Biochemist: The target is a bacterial DUF4253 domain-containing protein: MKVPTKNPYEVLGYFGMGGYNDCPLPAEQIAVAKYWYEKHGAVPAVITYDEIEFYVEKPVQTFEEAKKLAVEHYAFCYDIVDQCYGTFEKLADGLYKNIQWYFWWD

The starting design is a 79-residue minibinder: QKKRLSLSEEEKEEILKMLKKSYENSKSEEEFIEYLERLFKKLKFSSNKDKRFEFVINFGMDKEVAYIFFKNYIKSIFQ

Predicted complex (target, then binder):
Amino acid sequence: MKVPTKNPYEVLGYFGMGGYNDCPLPAEQIAVAKYWYEKHGAVPAVITYDEIEFYVEKPVQTFEEAKKLAVEHYAFCYDIVDQCYGTFEKLADGLYKNIQWYFWWD
Amino acid sequence: QKKRLSLSEEEKEEILKMLKKSYENSKSEEEFIEYLERLFKKLKFSSNKDKRFEFVINFGMDKEVAYIFFKNYIKSIFQ
């Protein structure tokens, strides 16, 4: 369920997910999510103890933009490359025009 | 299970300490980004051509977000 708020990215502060391995702290999650909200209209849609999914209003429309976004995603959650997609290019292909972003920490 | 490390623990700690100091002491976004570019060049991160992480400061990324991304990037590099 979406959490309707004036600042949707702030919902991450209420759940407090992570706190282990290389998962960013909740305050860091909020700062990054605010940046992505402003650029892409990305809002947290699903939060579990080890997963965050975003719904994305303004998905990247070019592969070059997707490659730049993939670098940011890796910096936020390296497991999606190192344990899932395998390469930055495959992650970028998955982000291209995609209205859903998925993060998972091992 | 422990995460992979891309740098020695001593090197990682030193880099993270310098990054934090630069973040706290820089007076502008431009000053901090200039530091990040120099740090990246000095570290010469290259583990594999196909998997090399290429960090690019994107438009709209402020000082705080750049710090978070670089810090997490450094933490994610394993030996």
């Amino acid at each position: 369920m979406k959490v309707p708020t004036k600042n949707p990215y702030e919902v991450l502060g209420y759940f407090g997910m992570g706190g282990y391995n290389d998962c960013p702290l909740p305050a860091e999650q909020i700062a990054v999510a605010k940046y992505w909200y402003e650029k892409h209209g990305a809002v947290p849609a699903v939060i579990t103890y080890d997963e965050i999914e975003f719904y994305v209003e303004k998905p990247v429309q070019t592969f070059e933009e997707a490659k730049k976004l993939a670098v940011e995603h890796y910096a936020f959650c390296y497991d999606i490359v190192d344990q899932c997609y395998g390469t930055f290019e495959k992650l970028a292909d998955g982000l291209y025009k995609n209205i859903q972003w998925y993060f998972w920490w091992d | 299970q422990k995460k992979r490390l891309s740098l020695s623990e001593e090197e990682k700690e030193e880099i993270l300490k310098m990054l934090k100091k630069s973040y706290e002491n820089s007076k502008s976004e431009e000053e901090f980004i200039e530091y990040l570019e120099r740090l990246f060049k000095k570290l010469k991160f290259s583990s594999n051509k196909d998997k090399r992480f290429e960090f690019v400061i994107n438009f709209g990324m402020d000082k705080e977000v750049a710090y978070i991304f670089f810090k997490n990037y450094i933490k994610s590099i394993f030996q």

Where do they meet?

Structural biologist: On a mostly helical target surface, with nonpolar side chains such as V32, Y35, W36, Y74, A75 and F88 near the acidic D22, E28 and E72. The binder uses its third and fourth helices and the loop between them. Every structure here, and every gain, loss or tie, is a computed estimate rather than a measurement. Each mutant is compared with the template, the best design so far.

Biochemist: Rate the binder mutant E54S/M61Q/E64P: helps, hurts, or neutral?

Structural biologist: Predicted to hurt, with no reliable pose. Binder M61 lies against target Y35 and E72, while E54 and E64 only graze the target. Glutamine makes a greasy contact polar and proline may distort helix 4, but the effects can't be separated.

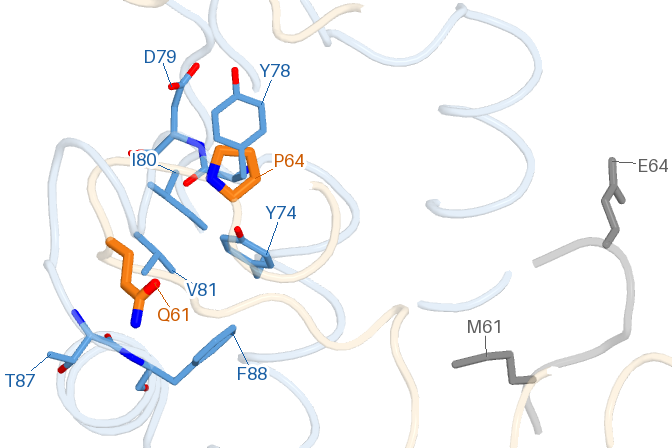
M61Q/E64P with target Y74, Y78 and F88 in view; old side chains are gray, new ones orange and target residues blue. The close-ups each come from a single predicted structure, whose polar contacts are dashed; some don't hold up in repeat predictions, and the text doesn't count them.

Biochemist: Would R52Y/V56I/F69Y/K75A outcompete the template for the target?

Structural biologist: No, it is expected to lose, and its placement is uncertain. Binder F69 nestles among target V32, Y35, W36, E72 and A75, where an added hydroxyl may be hard to accommodate. The other three positions make only glancing contacts, though they could contribute.

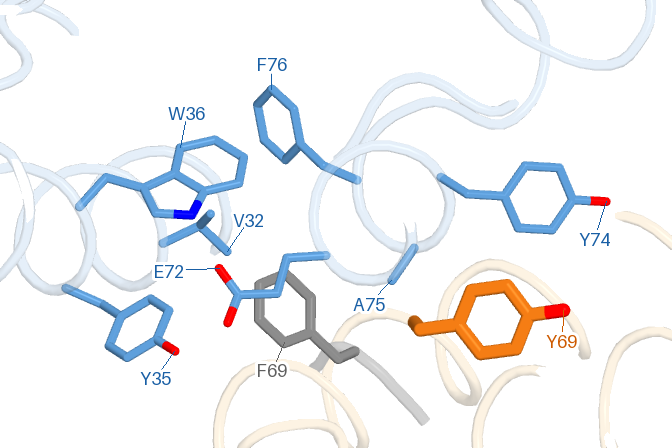
F69Y among target V32, Y35, W36, E72 and A75.

Biochemist: Should K3Y raise or lower binding?

Structural biologist: Raise it, by prediction, so this becomes the template. Neither lysine nor tyrosine at this helix 1 position keeps contact with the target, so the interface doesn't explain the gain.

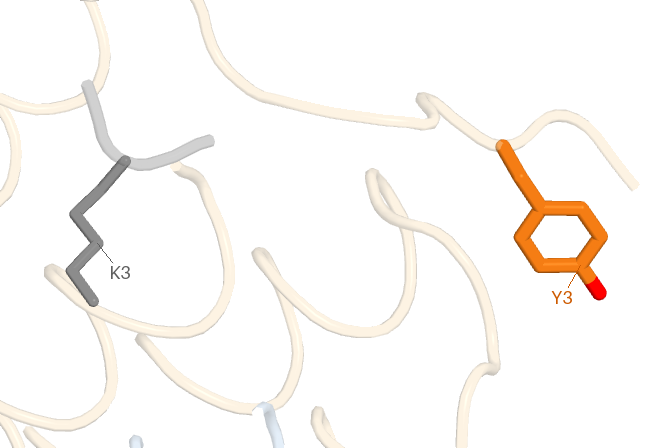
K3Y, with no target residue close enough to show.

Biochemist: Does F55T leave binding intact?

Structural biologist: No, it impairs predicted binding, and no clear pose emerges. In this template, F55 on binder helix 3 rests on target V71. The much smaller threonine may leave that contact underfilled in these surroundings.

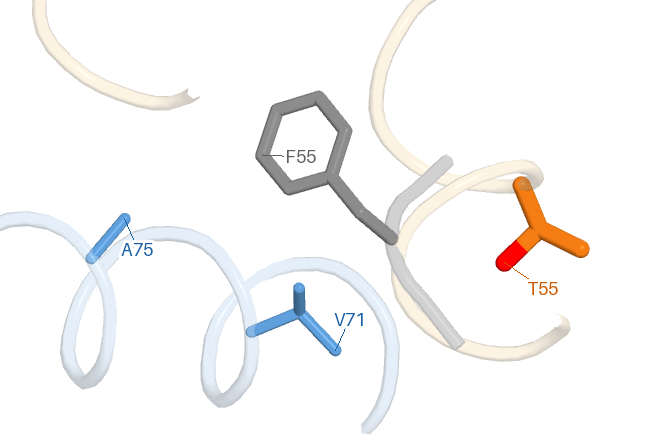
F55T near target V71 and A75.

Biochemist: How would you rate V65T?

Structural biologist: It hurts badly in the prediction, leaving no dependable pose. V65 on binder helix 4 sits against target Y35. Threonine has nearly the same shape but swaps a methyl for a hydroxyl, which suggests this spot needs to be nonpolar.

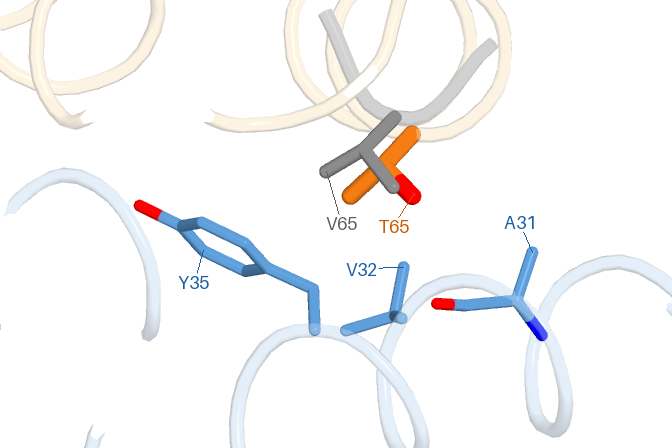
V65T beside target A31, V32 and Y35.

Biochemist: Would K51V/M61W/I68H/K71Y beat the template?

Structural biologist: No, it is predicted to lose heavily, without a settled pose. Binder K51 is peripheral, but the other mutations remove K71's salt bridge to target E28, make I68's contact with E28 more polar, and put a bulky ring where M61 meets target Y35 and E72. Any of these could be responsible.

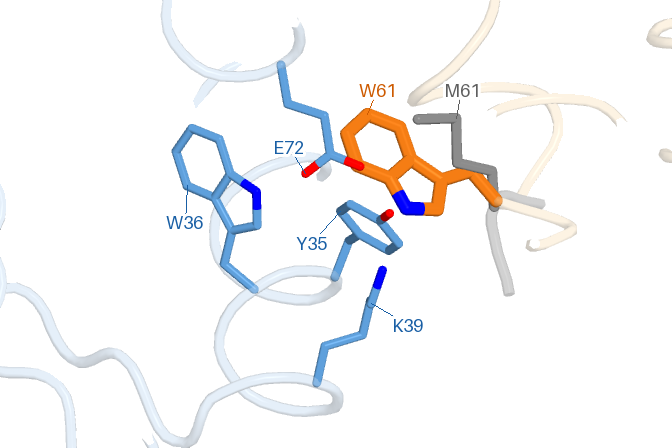
M61W with target Y35, W36, K39 and E72.

Biochemist: Which way would E37K/R52I/Y73L/S76A move binding?

Structural biologist: Up, according to the model, and all four carry forward. Binder I52 touches target Y74 as well as F88, which arginine already reached. L73 keeps target Y74 and A75, A76 keeps target Y74 and Y78, and K37 makes no lasting contact. Binder N72 gains a hydrogen bond to the backbone of target A75, while binder N58 loses its bond to target E72. Compact nonpolar side chains seem to suit this aromatic patch, though no single mutation can claim the credit.

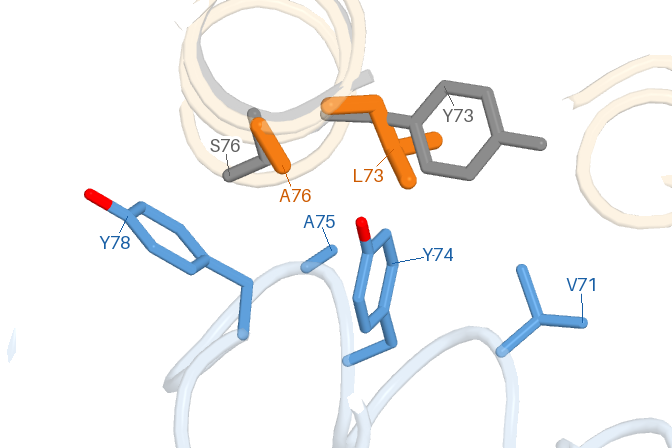
Y73L/S76A against target Y74, A75 and Y78.

Biochemist: Does binding survive E64L/L73Y/A76H?

Structural biologist: It is predicted to suffer severely. Binder L64 still touches target A31, and H76 even adds hydrogen bonds to target Y74 and D82. Binder I52 also reaches target V71. But Y73 lacks leucine's contact with target A75, and binder Q79 loses its packing and hydrogen bond with target Y78. The two larger side chains may disturb the fit more than new bonds can repay.

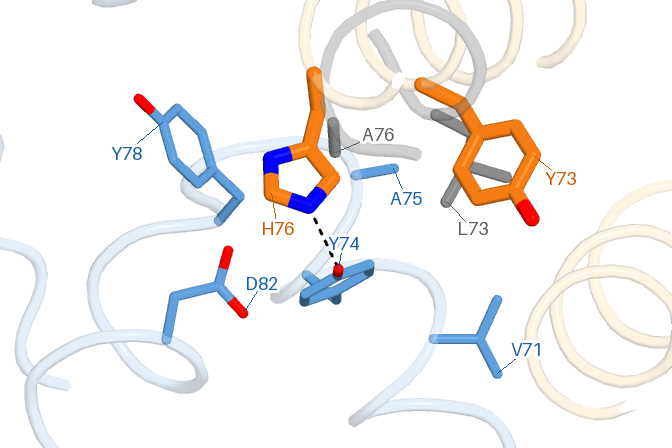
A76H/L73Y near target Y74, A75, Y78 and D82.

Biochemist: Does K75E help, hurt, or do neither?

Structural biologist: It hurts predicted binding greatly, and the pose becomes uncertain. Binder K75 only brushes target D22, but glutamate would put like charges together. Repulsion is a plausible cause even at so light a contact.

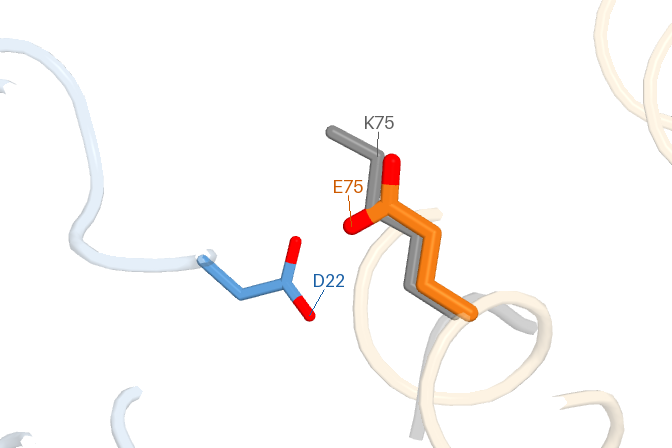
K75E near target D22.

Biochemist: Could M61F outcompete the template?

Structural biologist: No, it is expected to fall far behind, with no trustworthy pose. M61 in the binder's loop leans on target Y35. Phenylalanine is also nonpolar, so methionine's slim, flexible shape may be what matters.

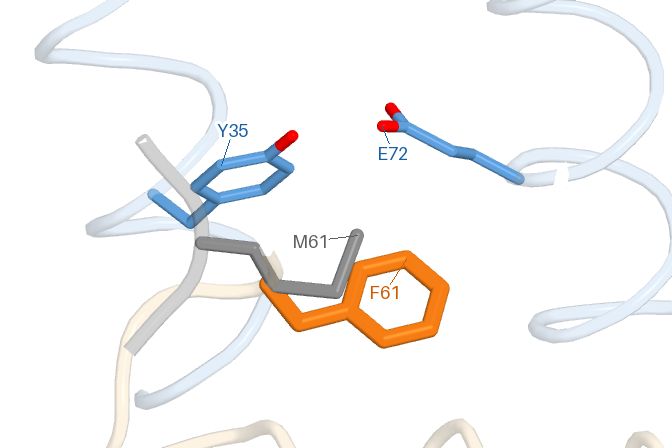
M61F beside target Y35 and E72.

Biochemist: Would I68Q strengthen or weaken binding?

Structural biologist: Weaken it sharply, the prediction says, and no firm pose remains. Binder I68 covers target E28 and V32. A polar amide is probably a poor substitute against that valine.

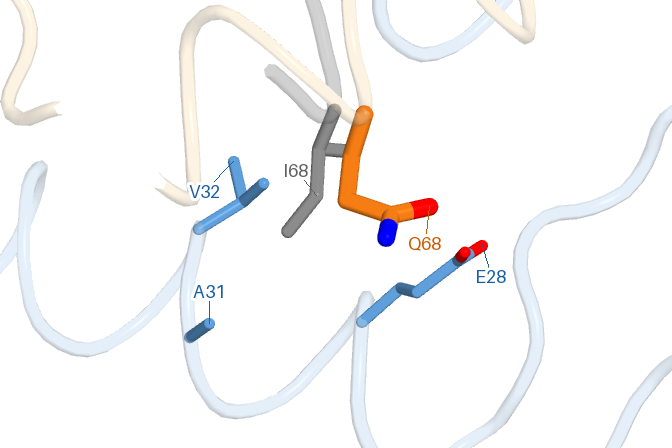
I68Q with target E28, A31 and V32.

Biochemist: Is binding preserved with E64Q/V65M/K71N?

Structural biologist: No, modelled binding is badly impaired and the placement unresolved. Binder E64 touches target A31, and V65 touches both A31 and Y35. Methionine may crowd that spot, while asparagine can't replace K71's salt bridge to target E28. This mutant can't apportion the blame.

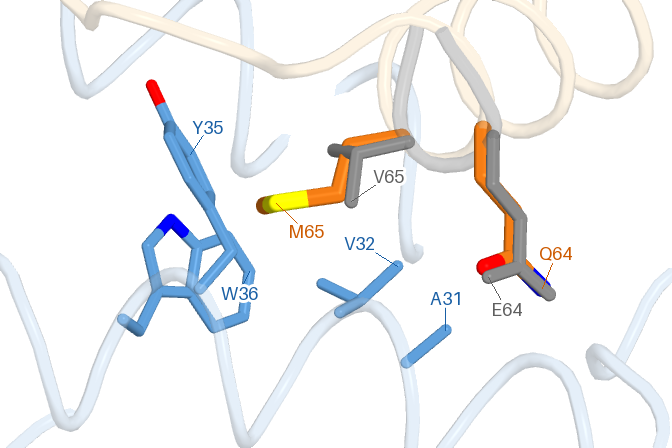
V65M/E64Q near target A31, V32 and Y35.

Biochemist: What is your rating for I52D/E64P/L73S?

Structural biologist: Very harmful, as predicted, with no convincing pose. Binder I52 lies on target Y74 and F88, and L73 on target Y74 and A75, so both mutations put polar groups on a nonpolar patch. Proline, where binder E64 meets target A31, could also strain helix 4.

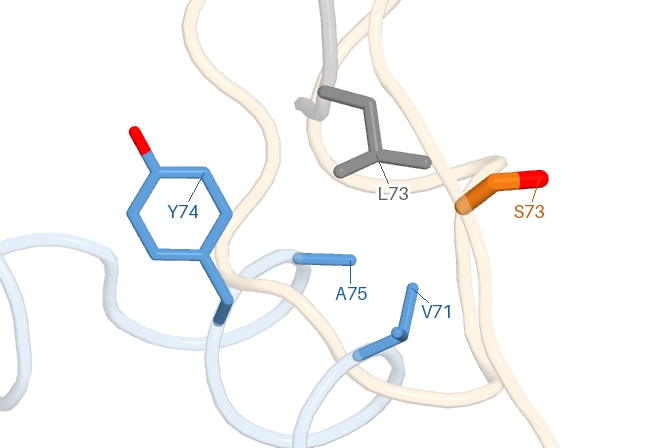
L73S beside target V71, Y74 and A75.

Biochemist: Would V65M alone win against the template?

Structural biologist: No, it is predicted to lose by a wide margin. Methionine keeps target A31 and Y35 and adds V32, and binder F59 now meets target E72. However, binder M61 comes off target Y35 and binder Q79 stops packing against target Y78. The longer side chain seems to shift its neighbours, so being nonpolar isn't enough here.

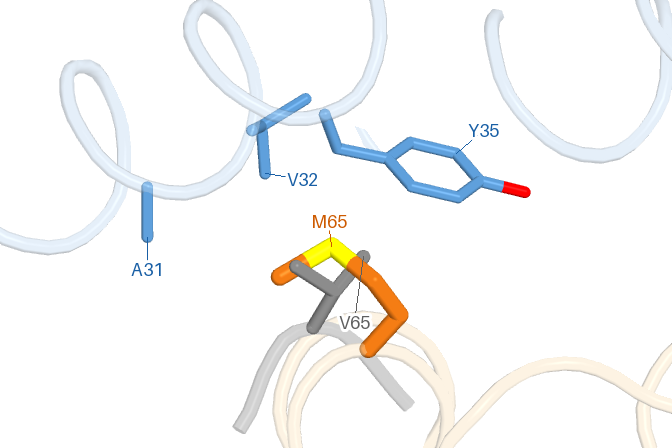
V65M against target A31, V32 and Y35.

Biochemist: Do you expect R4K/F55T/F59A to raise or lower binding?

Structural biologist: Raise it, in the model, making this the template. Binder T55 touches target K68 as well as V71. A59 skims target Y35, K39 and E72, where F59 had no steady contact. Position 4 stays off the target, and binder F69 loses target Y35. F55T alone was unfavourable in an earlier template, so its effect apparently depends on context. Perhaps trimming both rings lets helix 3 settle differently.

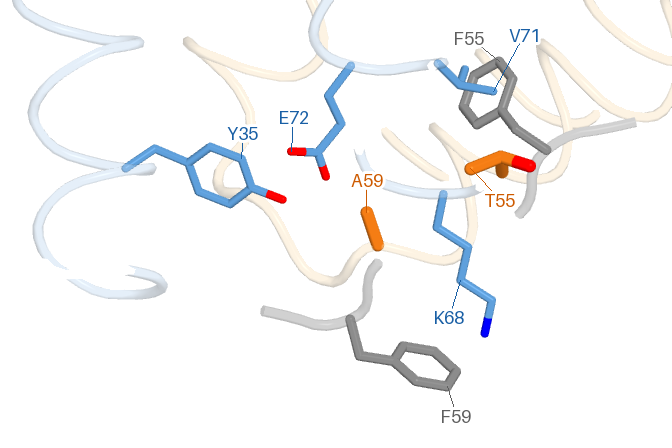
F55T/F59A with target Y35, K68, V71 and E72.

Biochemist: Does V65I/F69M/N72I/K75A keep binding intact?

Structural biologist: No, the computed loss is large. Binder I65 loses target V32, M69 loses target W36, and A75 no longer reaches target D22. Binder I72 gains target P24, E28 and F76 but gives up the hydrogen bond to target A75's backbone. Elsewhere, binder I52 and V56 gain contacts while T55, M61 and E64 lose some. The new packing apparently can't replace the old, though no one cause is isolated.

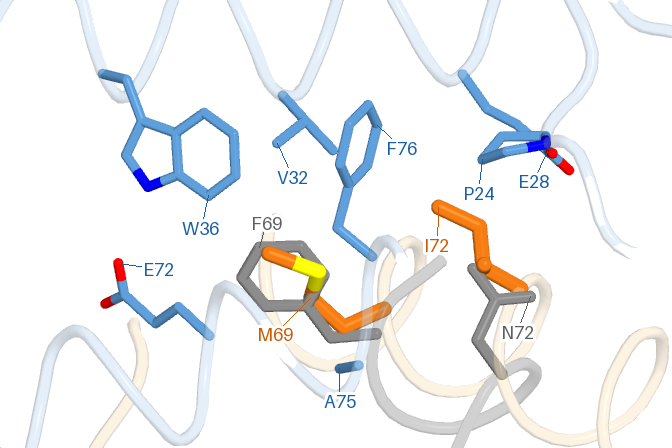
F69M/N72I among target P24, E28, V32, W36 and F76.

Biochemist: Is E64D helpful, harmful, or neutral?

Structural biologist: Neutral by prediction, so the template stays. The shorter aspartate keeps the charge but loses contact with target A31, suggesting that this contact contributes little.

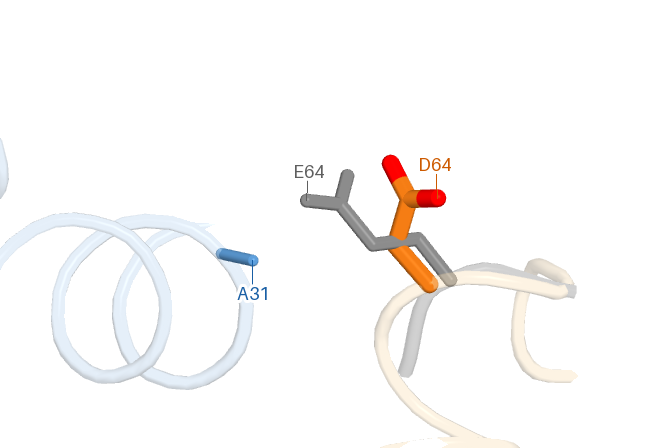
E64D near target A31.

Biochemist: Would E11K/K20E/D50R outcompete the template?

Structural biologist: Yes, it is predicted to, and it becomes the template. None of these binder positions holds a target contact before or after. Elsewhere, binder F69 regains target Y35 and binder K75 settles against target D22. The added net positive charge might suit the acidic site, but the contacts offer no direct explanation.

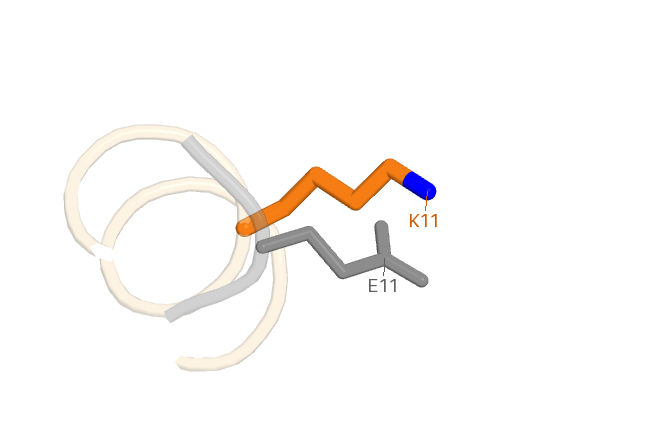
E11K, with no target residue near enough to draw.

Biochemist: Should M18E/S28T/D62S push binding up or down?

Structural biologist: Neither; predicted binding is about the same, and the template is kept. Position 18 in binder helix 1 and loop positions 28 and 62 have no steady target contact in either version.

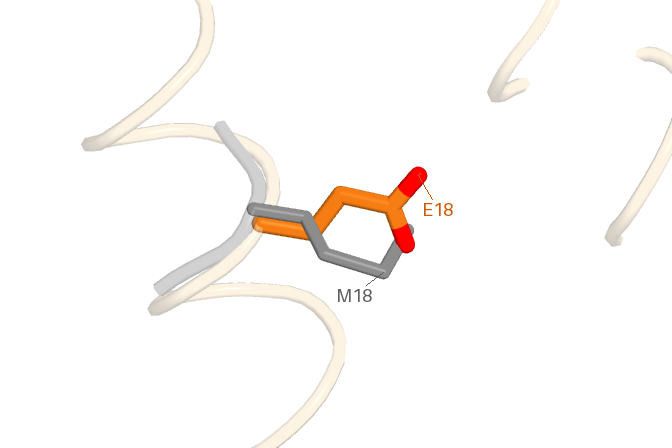
M18E, with no target residue within the view.

Biochemist: Which design is best overall?

Structural biologist: The one combining K3Y, E37K/R52I/Y73L/S76A, R4K/F55T/F59A and E11K/K20E/D50R. It is predicted to bind far better than the start, with a confidently modelled interface. Its sequence is: QKYKLSLSEEKKEEILKMLEKSYENSKSEEEFIEYLKRLFKKLKFSSNKRKIFETVINAGMDKEVAYIFFKNLIKAIFQ

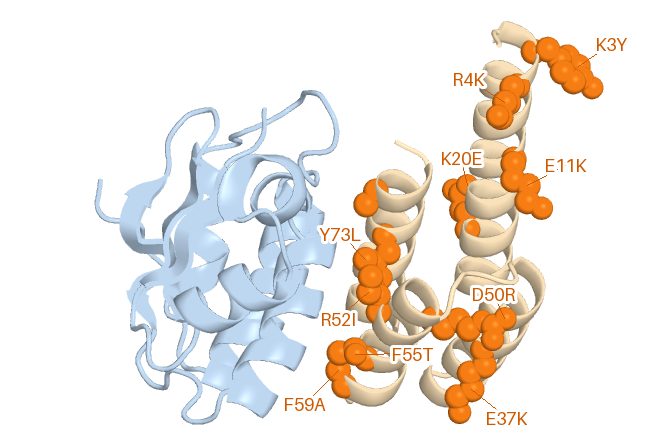
The final complex, with the target pale blue, the binder pale orange and side chains that differ from the start as orange spheres.

Biochemist: So what does this target want from a binder?

Structural biologist: The predictions favor a closely fitted nonpolar face around target V32, Y35 and W36: flexible M61, small V65, aliphatic I68 and aromatic F69 on the binder. The support is firmest at 61, 65 and 68, which were each mutated alone.

At target Y74, A75, Y78 and F88, they favor binder I52, L73 and A76, with T55 against target K68 and V71 when accompanied by A59. These choices are supported as groups. Around them, binder K71 and K75 offer positive charges to target E28 and D22, binder N72 hydrogen-bonds to target A75's backbone, and binder Q79 meets target Y78 and D82.

The predictions argue against polar residues at binder 65 or 68, a longer side chain at 65, an aromatic ring at 61 and a negative charge at 75. More tentatively, they disfavor proline at 64, bulk at 76 and removing the salt bridge at 71. An extra contact appears to be a poor bargain when it dislodges the ones already there.